# Side-chain changes in a minibinder against a PadR family regulator

A tyrosine on a target helix sat at the heart of this site, with a proline and glycines beside it and an arginine-rich loop nearby. The target was a PadR family transcriptional regulator from a Gemmatimonadota bacterium, and the binder had 67 residues. All structures and shifts in binding described here were computed, and none was checked by experiment.

Target sequence: MAHKVTRPPGSLTSTADATVSDTSASNPGEAQRSPLRIASVDDARLDSLLPLTPVVFHVLLALARGPAHGYAIAGEVEEVTSGRVRMGPGTLYGSLQRMRDEGLLEEAENPGEEGAHAGRRRYYALTPLGRAALRAEGERLGKAARLVAARLEA

Starting binder: MLKRRFFFRVRKDGEERIVPLEVDEEEVKNLLDEFKEQMAYDVASKRFGVDPDDLELLGSVVFEVED

Here is the predicted structure of the unmutated complex.
Amino acid sequence: MAHKVTRPPGSLTSTADATVSDTSASNPGEAQRSPLRIASVDDARLDSLLPLTPVVFHVLLALARGPAHGYAIAGEVEEVTSGRVRMGPGTLYGSLQRMRDEGLLEEAENPGEEGAHAGRRRYYALTPLGRAALRAEGERLGKAARLVAARLEA
Amino acid sequence: MLKRRFFFRVRKDGEERIVPLEVDEEEVKNLLDEFKEQMAYDVASKRFGVDPDDLELLGSVVFEVED
């Protein structure tokens, strides 16, 4: 098993970008089908998003609990950061728009809300890419925290 | 400097009023209309102390003020 792996870990991932759009015709549907192209595109896209800014990280973190509307997101971000990250309305909605355009979050329906005028409240949810970016950034920060602890302890 | 004034019909305590909400246009000028409107509803809901169901956005205008 150990000598069957020839590629570096993390240099190939699955999914979905123009950097790989190769037609695989040389394998009748097996070894060539999966690992070579799709994995690279996903890792490259994910790596290009890191590190996340504090605003982007905390918006994604708030949405990890489930869909939420913009003001609920801002409220949780302020609470979790003990006020260190405060977003004015323009910053909040500018960030939401950019994150939607980057594919990190999407507009969602609120299953518990009904009514003609209430339909003006828009809810947001993580995409698969947004969830992956949050997880990767969390791992990056965890590694940094362990390094800080090691260096300050001797 | 440029400001944007939103006008909301607000229902509260059995009464209905039209009230303004102002923001700096620089903070919102690059927002698509759908995000600009959602922002306005959220800010209005908090400032006026009402649920979004009790708000109706009537429109907005951009105007200049002296700093």
């Amino acid at each position: 098993m150990a000598h069957k792996v020839t590629r570096p870990p993390g240099s190939l991932t699955s999914t979905a970008d123009a950097t790989v759009s190769d037609t695989s015709a040389s394998n009748p549907g097996e070894a060539q089908r999966s690992p070579l192209r799709i994995a690279s595109v996903d890792d490259a896209r994910l790596d290009s998003l890191l590190p996340l800014t504090p605003v982007v990280f905390h918006v994604l973190l708030a949405l990890a609990r489930g869909p939420a509307h913009g003001y609920a997101i801002a409220g949780e971000v302020e609470e979790v950061t003990s006020g260190r990250v405060r977003m004015g309305p323009g910053t909040l909605y500018g960030s939401l728009q950019r994150m939607r355009d980057e594919g990190l979050l999407e507009e969602a329906e609120n299953p518990g809300e009904e009514g003609a005028h209430a339909g003006r409240r828009r809810y947001y949810a993580l995409t698969p890419l947004g969830r992956a970016a949050l997880r990767a950034e969390g791992e990056r920060l965890g590694k940094a925290a362990r390094l800080v602890a090691a260096r300050l302890e001797a | 400097m440029l400001k944007r004034r939103f006008f909301f019909r607000v229902r509260k305590d059995g009464e209905e009023r039209i009230v303004p909400l102002e923001v700096d246009e620089e903070e919102v000028k690059n927002l698509l209309d759908e995000f600009k409107e959602q922002m306005a509803y959220d800010v209005a809901s908090k400032r006026f102390g009402v649920d979004p169901d009790d708000l109706e956005l009537l429109g907005s205008v951009v105007f200049e003020v002296e700093d």

That tyrosine, target Y93, met binder L31 from a loop and F35, Q38, M39 and D42 from the first helix. Each variant was built on the incumbent, the best design up to that point, and compared with it.

## F35→D and K46→D

Both changes fell in the binder's helix, where F35 lay against target Y93, L96, Q97, R100 and Y124, and K46 against target Y71. The pair made predicted binding far worse, and the starting design remained the incumbent. No reliable pose emerged. Replacing a broadly packed ring with a small charged group was a plausible cause, though K46→D may have contributed.

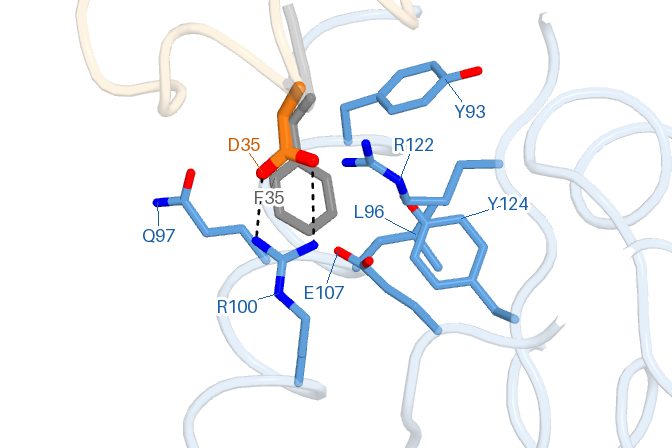
F35→D beside target Y93, L96, Q97, R100 and Y124, with the old side chain gray, the new one orange and target residues blue. Dashes in these pictures mark polar contacts in a single prediction; the text follows the consensus of the predictions, so the two can differ.

## L55→Y and E56→F

Neither position, in the binder's third strand, had lasting contact with the target. The changes were expected to weaken binding and were dropped. Y55 made a backbone hydrogen bond to target R120, F56 grazed that arginine, and binder D53 reached target H117. These added contacts did not explain the loss.

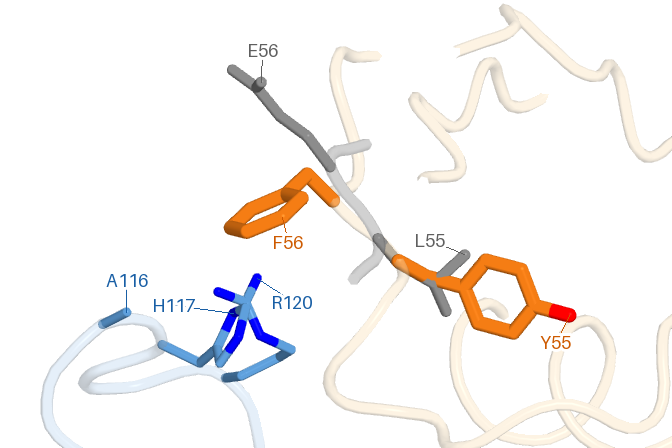
L55→Y and E56→F near target A116, H117 and R120.

## F6→Y, N30→D, M39→L and V43→I

Binder F6, in the first strand, lay off the interface, while loop residue N30 hydrogen-bonded through its backbone to target Q97. In the helix, M39 touched target P89 and Y93, and V43 touched P89. Carrying all four changes, the binder was predicted to attach less firmly, so none was kept. Every position retained its partners, leaving the cause unclear.

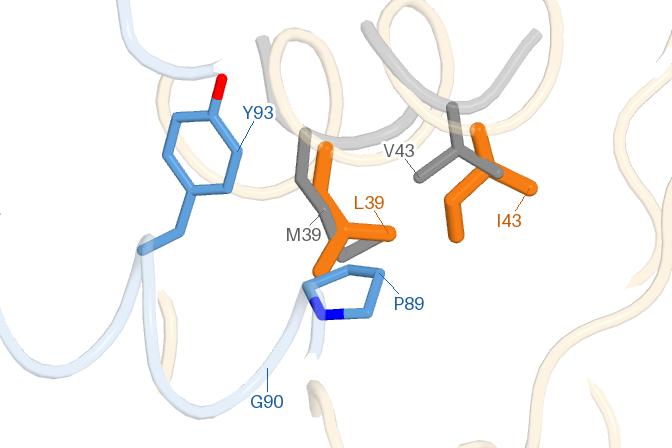
M39→L and V43→I beside target P89, G90 and Y93.

## L32→T and P52→V

In the binder's loops, L32 packed against target Q97 and bonded to it through the backbone, while P52 rested on target R121. The changes made the modelled binder bind better, and this variant became the incumbent. T32 kept the backbone bond and added a side-chain hydrogen bond to Q97, and V52 stayed on R121. A small polar residue may have suited the glutamine, but neither change was tested alone.

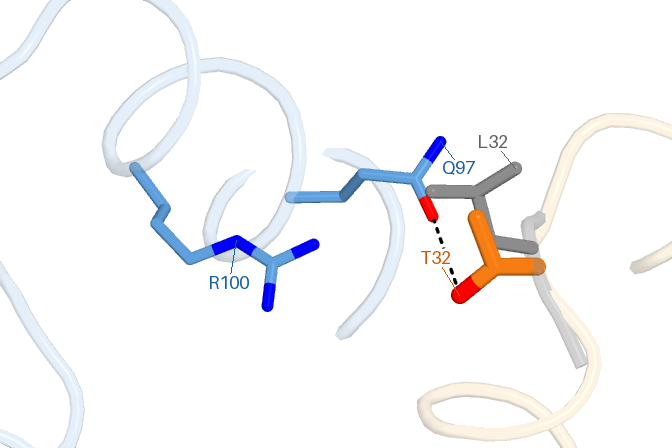
L32→T near target Q97 and R100.

## Y41→W and K46→V

On the binder's helix, Y41 lay against target R120 and K46 against target Y71. The pair was expected to weaken binding and was set aside. Both replacements kept their partners, and binder D42 gained a hydrogen bond to the backbone of target G70, so the contacts offered no explanation.

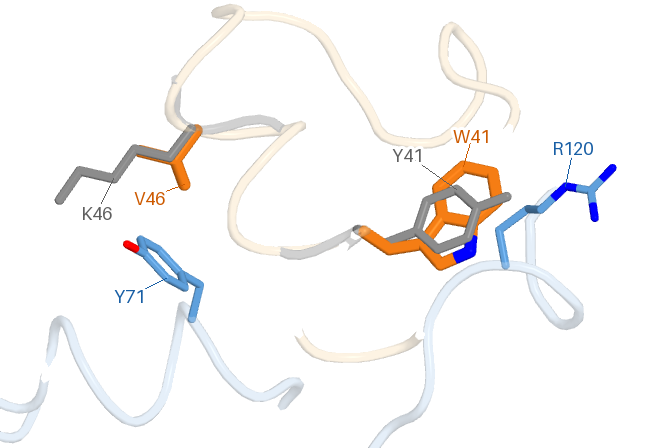
Y41→W and K46→V with target Y71 and R120, the old binder laid onto the new pose.

## M39→N and D53→L

Binder M39 covered target P89 and Y93, while loop residue D53 only brushed target R120. With these changes the binder was predicted to attach far less firmly, and the incumbent stood. N39 kept its neighbors and hydrogen-bonded to the backbone of target G90. L53 packed against target H117 and made a backbone bond to R120. Burying a polar amide against two rings may have cost more than the new bonds repaid.

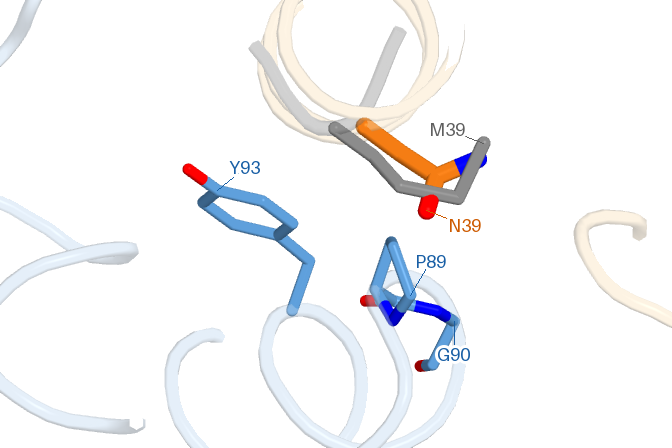
M39→N beside target P89, G90 and Y93.

## E34→M and D42→R

In the incumbent's helix, E34 formed salt bridges with target R100 and R122, although it also lay near the like-charged E107. Binder D42 packed against target Y71 and Y93, hydrogen-bonding to the former's backbone and to the latter. The changes made computed binding far worse and were discarded. No dependable pose was found. Removing two acids and adding an arginine probably suited this arginine-rich surface poorly.

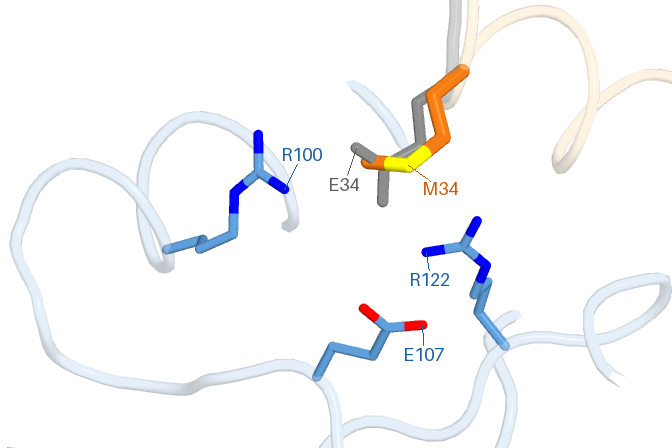
E34→M near target R100, E107 and R122, the variant laid onto the earlier design's pose.

## E34→S and K46→Y

Binder E34 paired with target R100 and R122, and K46 leaned on target Y71. These changes were expected to weaken binding and were not kept. S34 scarcely reached R122, while Y46 still met Y71. The lost salt bridges were the likeliest reason.

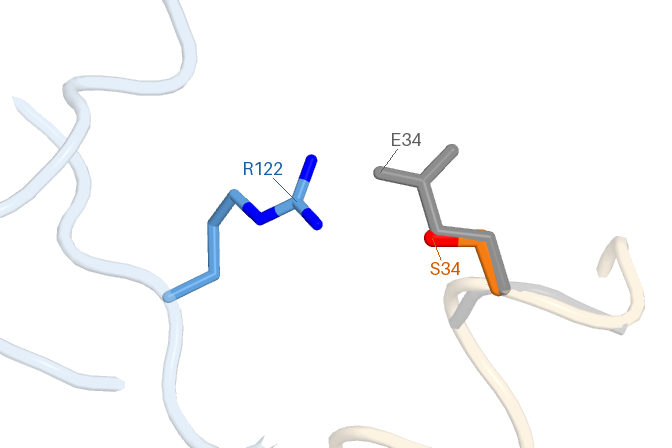
E34→S near target R122, the old binder laid onto the new pose.

## L31→V and E34→A

Binder L31 packed against target Y93 from the loop before the helix, and E34 held its arginine pair. Carrying both changes, the binder was predicted to attach less firmly, so the incumbent stayed. V31 only skimmed target G94 and Q97, and A34 had no lasting contact. Binder F35 also lost Y93, although V43 gained target Y71. The shorter side chains apparently gave up both packing and charge pairing.

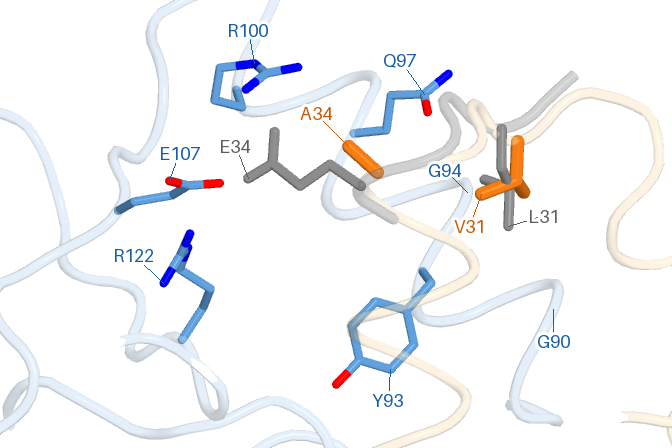
L31→V and E34→A near target Y93, G94, Q97, R100 and R122.

## F35→D and M39→L

Binder F35 filled the patch between target Y93 and Y124, with M39 a helical turn away on target P89 and Y93. The pair made predicted binding far worse and was dropped. No trustworthy pose emerged, as with the earlier F35→D variant, which again pointed toward the loss of that ring.

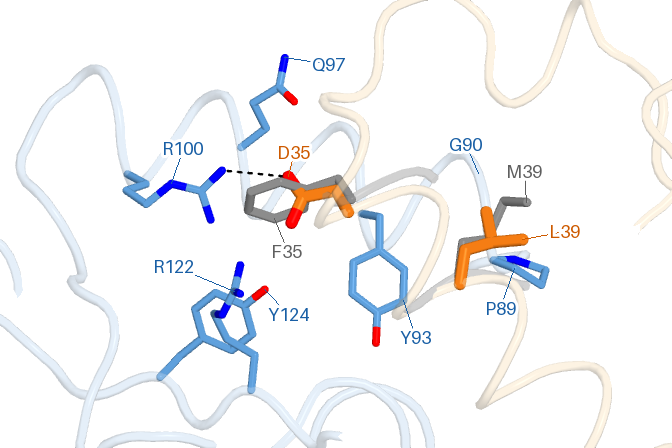
F35→D and M39→L with target P89, Y93, Q97, R100 and Y124.

## D42→H and V52→S

Binder D42 sat against target Y71 and Y93, and V52 against target R121. The changes were expected to leave binding about as it was, and the incumbent was retained. H42 kept both tyrosines and the hydrogen bond to Y93, but lost the bond to the Y71 backbone. S52 only grazed target H117, R120 and R121. An acid thus seemed unnecessary at 42, though opposing effects could have cancelled.

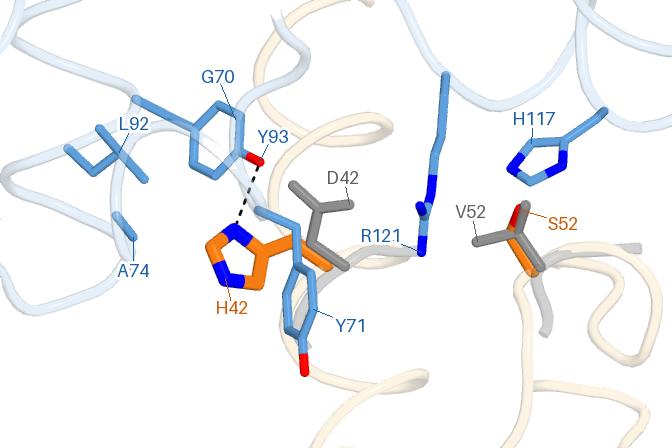
D42→H and V52→S near target Y71, Y93, H117 and R121.

## F35→W and D51→H

Binder F35 occupied its broad patch around target L96, while loop residue D51 lightly touched target R121. With these changes the binder was predicted to attach less firmly, and neither was adopted. W35 kept the same neighbors, H51 had no lasting contact, and binder T32 lost its side-chain bond to target Q97. The larger ring may have nudged that loop, or losing an acid near R121 may have mattered.

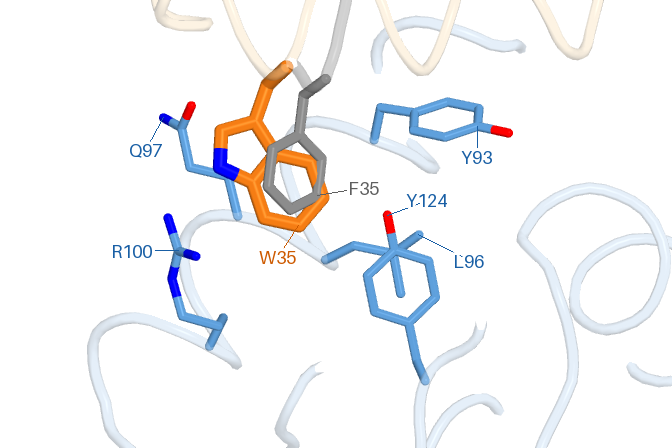
F35→W among target Y93, L96, Q97, R100 and Y124.

## T32→N and M39→F

Binder T32 bonded to target Q97 through backbone and side chain, and M39 lay on target P89 and Y93. The changes made the modelled binder bind better, giving a new incumbent. N32 kept only the backbone bond, while F39 covered target G90 as well as P89 and Y93. A flat ring plausibly fitted the space over the glycine, though its effect was not separated from that of N32.

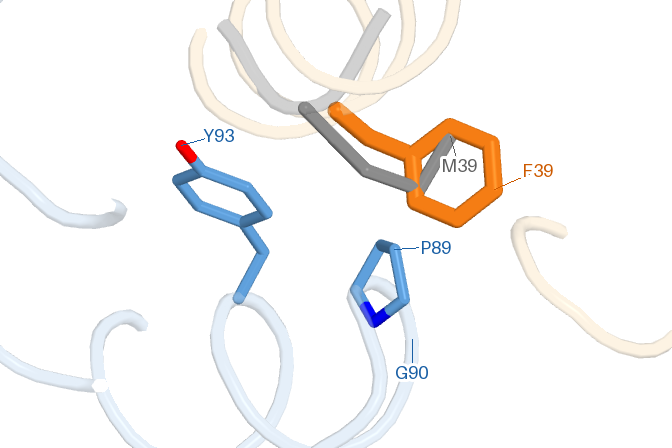
M39→F beside target P89, G90 and Y93.

## V19→L, E26→S, K29→E and D42→Y

Binder V19, in the second strand, and loop residues E26 and K29 had no lasting target contact. D42 packed against target Y71 and Y93 and hydrogen-bonded to Y93. The set was expected to improve binding and became the incumbent. Y42 gave up the hydrogen bond but packed against target P89 along with both tyrosines, while the other three stayed off the interface. Broader ring packing was the likeliest explanation, although indirect effects of those three remained possible.

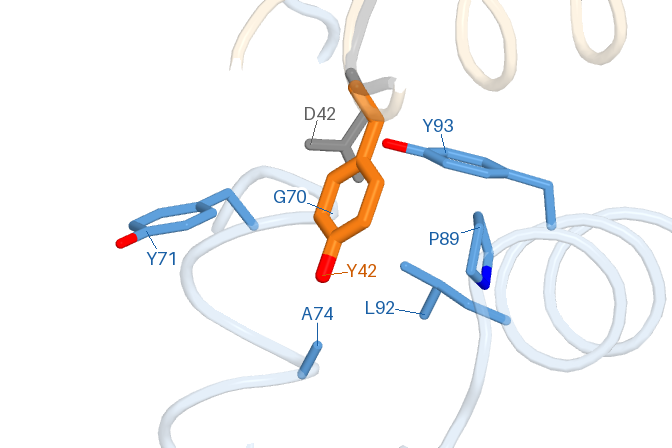
D42→Y among target Y71, P89 and Y93.

## F39→M and Y42→S

Binder F39 covered target P89, G90 and Y93, and Y42 spanned target Y71, P89 and Y93. Carrying both changes, the binder was predicted to attach far less firmly, so the rings were retained. M39 lost G90, and S42 reached only Y93. Reduced packing across this patch probably accounted for the drop.

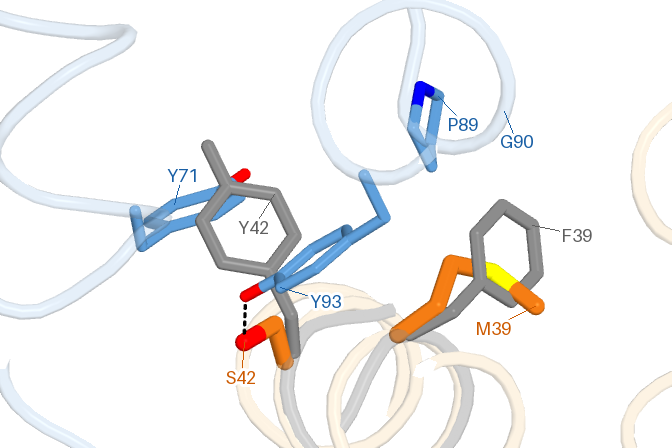
F39→M and Y42→S with target Y71, P89, G90 and Y93, the old binder laid onto the new pose.

## F35→I and L55→Q

Binder F35 still held its broad patch, and strand residue L55 now made a backbone hydrogen bond to target R120. The pair made computed binding far worse and was discarded. Q55 kept that bond, but I35 touched only target Y93 and Q97. Binder Q38 lost its bonds to the backbones of target G119 and R122 while gaining one to Y124, and binder D53 lost its backbone bond to R120. Isoleucine probably underfilled the patch, unsettling nearby contacts.

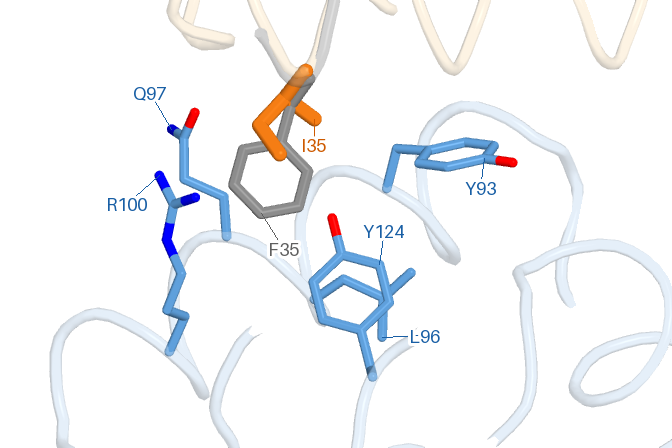
F35→I among target Y93, L96, Q97, R100 and Y124.

## The final design

The best design carried V19→L, E26→S, K29→E, L32→N (by way of threonine), M39→F, D42→Y and P52→V. It was predicted to bind far better than the start, with a confidently modelled interface.

Final binder: MLKRRFFFRVRKDGEERILPLEVDESEVENLNDEFKEQFAYYVASKRFGVDVDDLELLGSVVFEVED

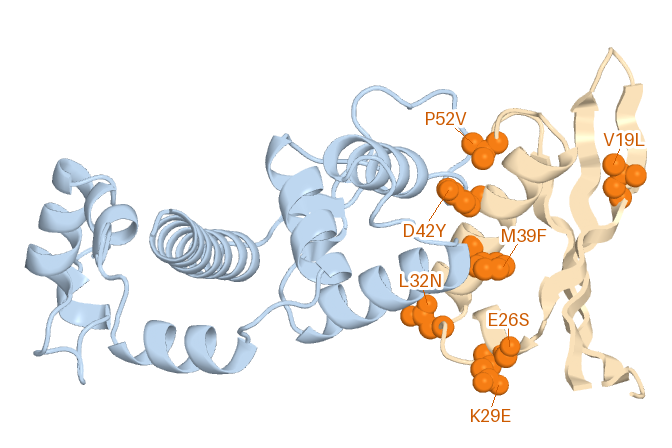
The whole final complex, target pale blue and binder pale orange, with side chains that differ from the start as orange spheres.

## What this target wanted

The predictions favored a row of aromatic side chains on the binder's helix around target Y93: phenylalanine at 35 reaching L96 and Y124, phenylalanine at 39 over P89 and G90, and tyrosine at 42 against Y71 and P89. They also favored glutamate at 34 for target R100 and R122, leucine at 31 on Y93, and retaining Y41 and K46 against target R120 and Y71. In the final model, binder Q38 bonded to the backbone of the target's arginine-rich loop and D51 paired with R121. Binder backbone bonds ran from 30 and 32 to target Q97, and from 53 and 55 to R120.

Since changes always came in groups, these preferences were inferences. The predictions argued against aspartate, isoleucine or tryptophan at 35, asparagine or leucine at 39, arginine or serine at 42, and removing the acid at 34. Extra hydrogen bonds did not reliably improve predicted binding, so the safer course was to preserve the ring packing and salt bridges.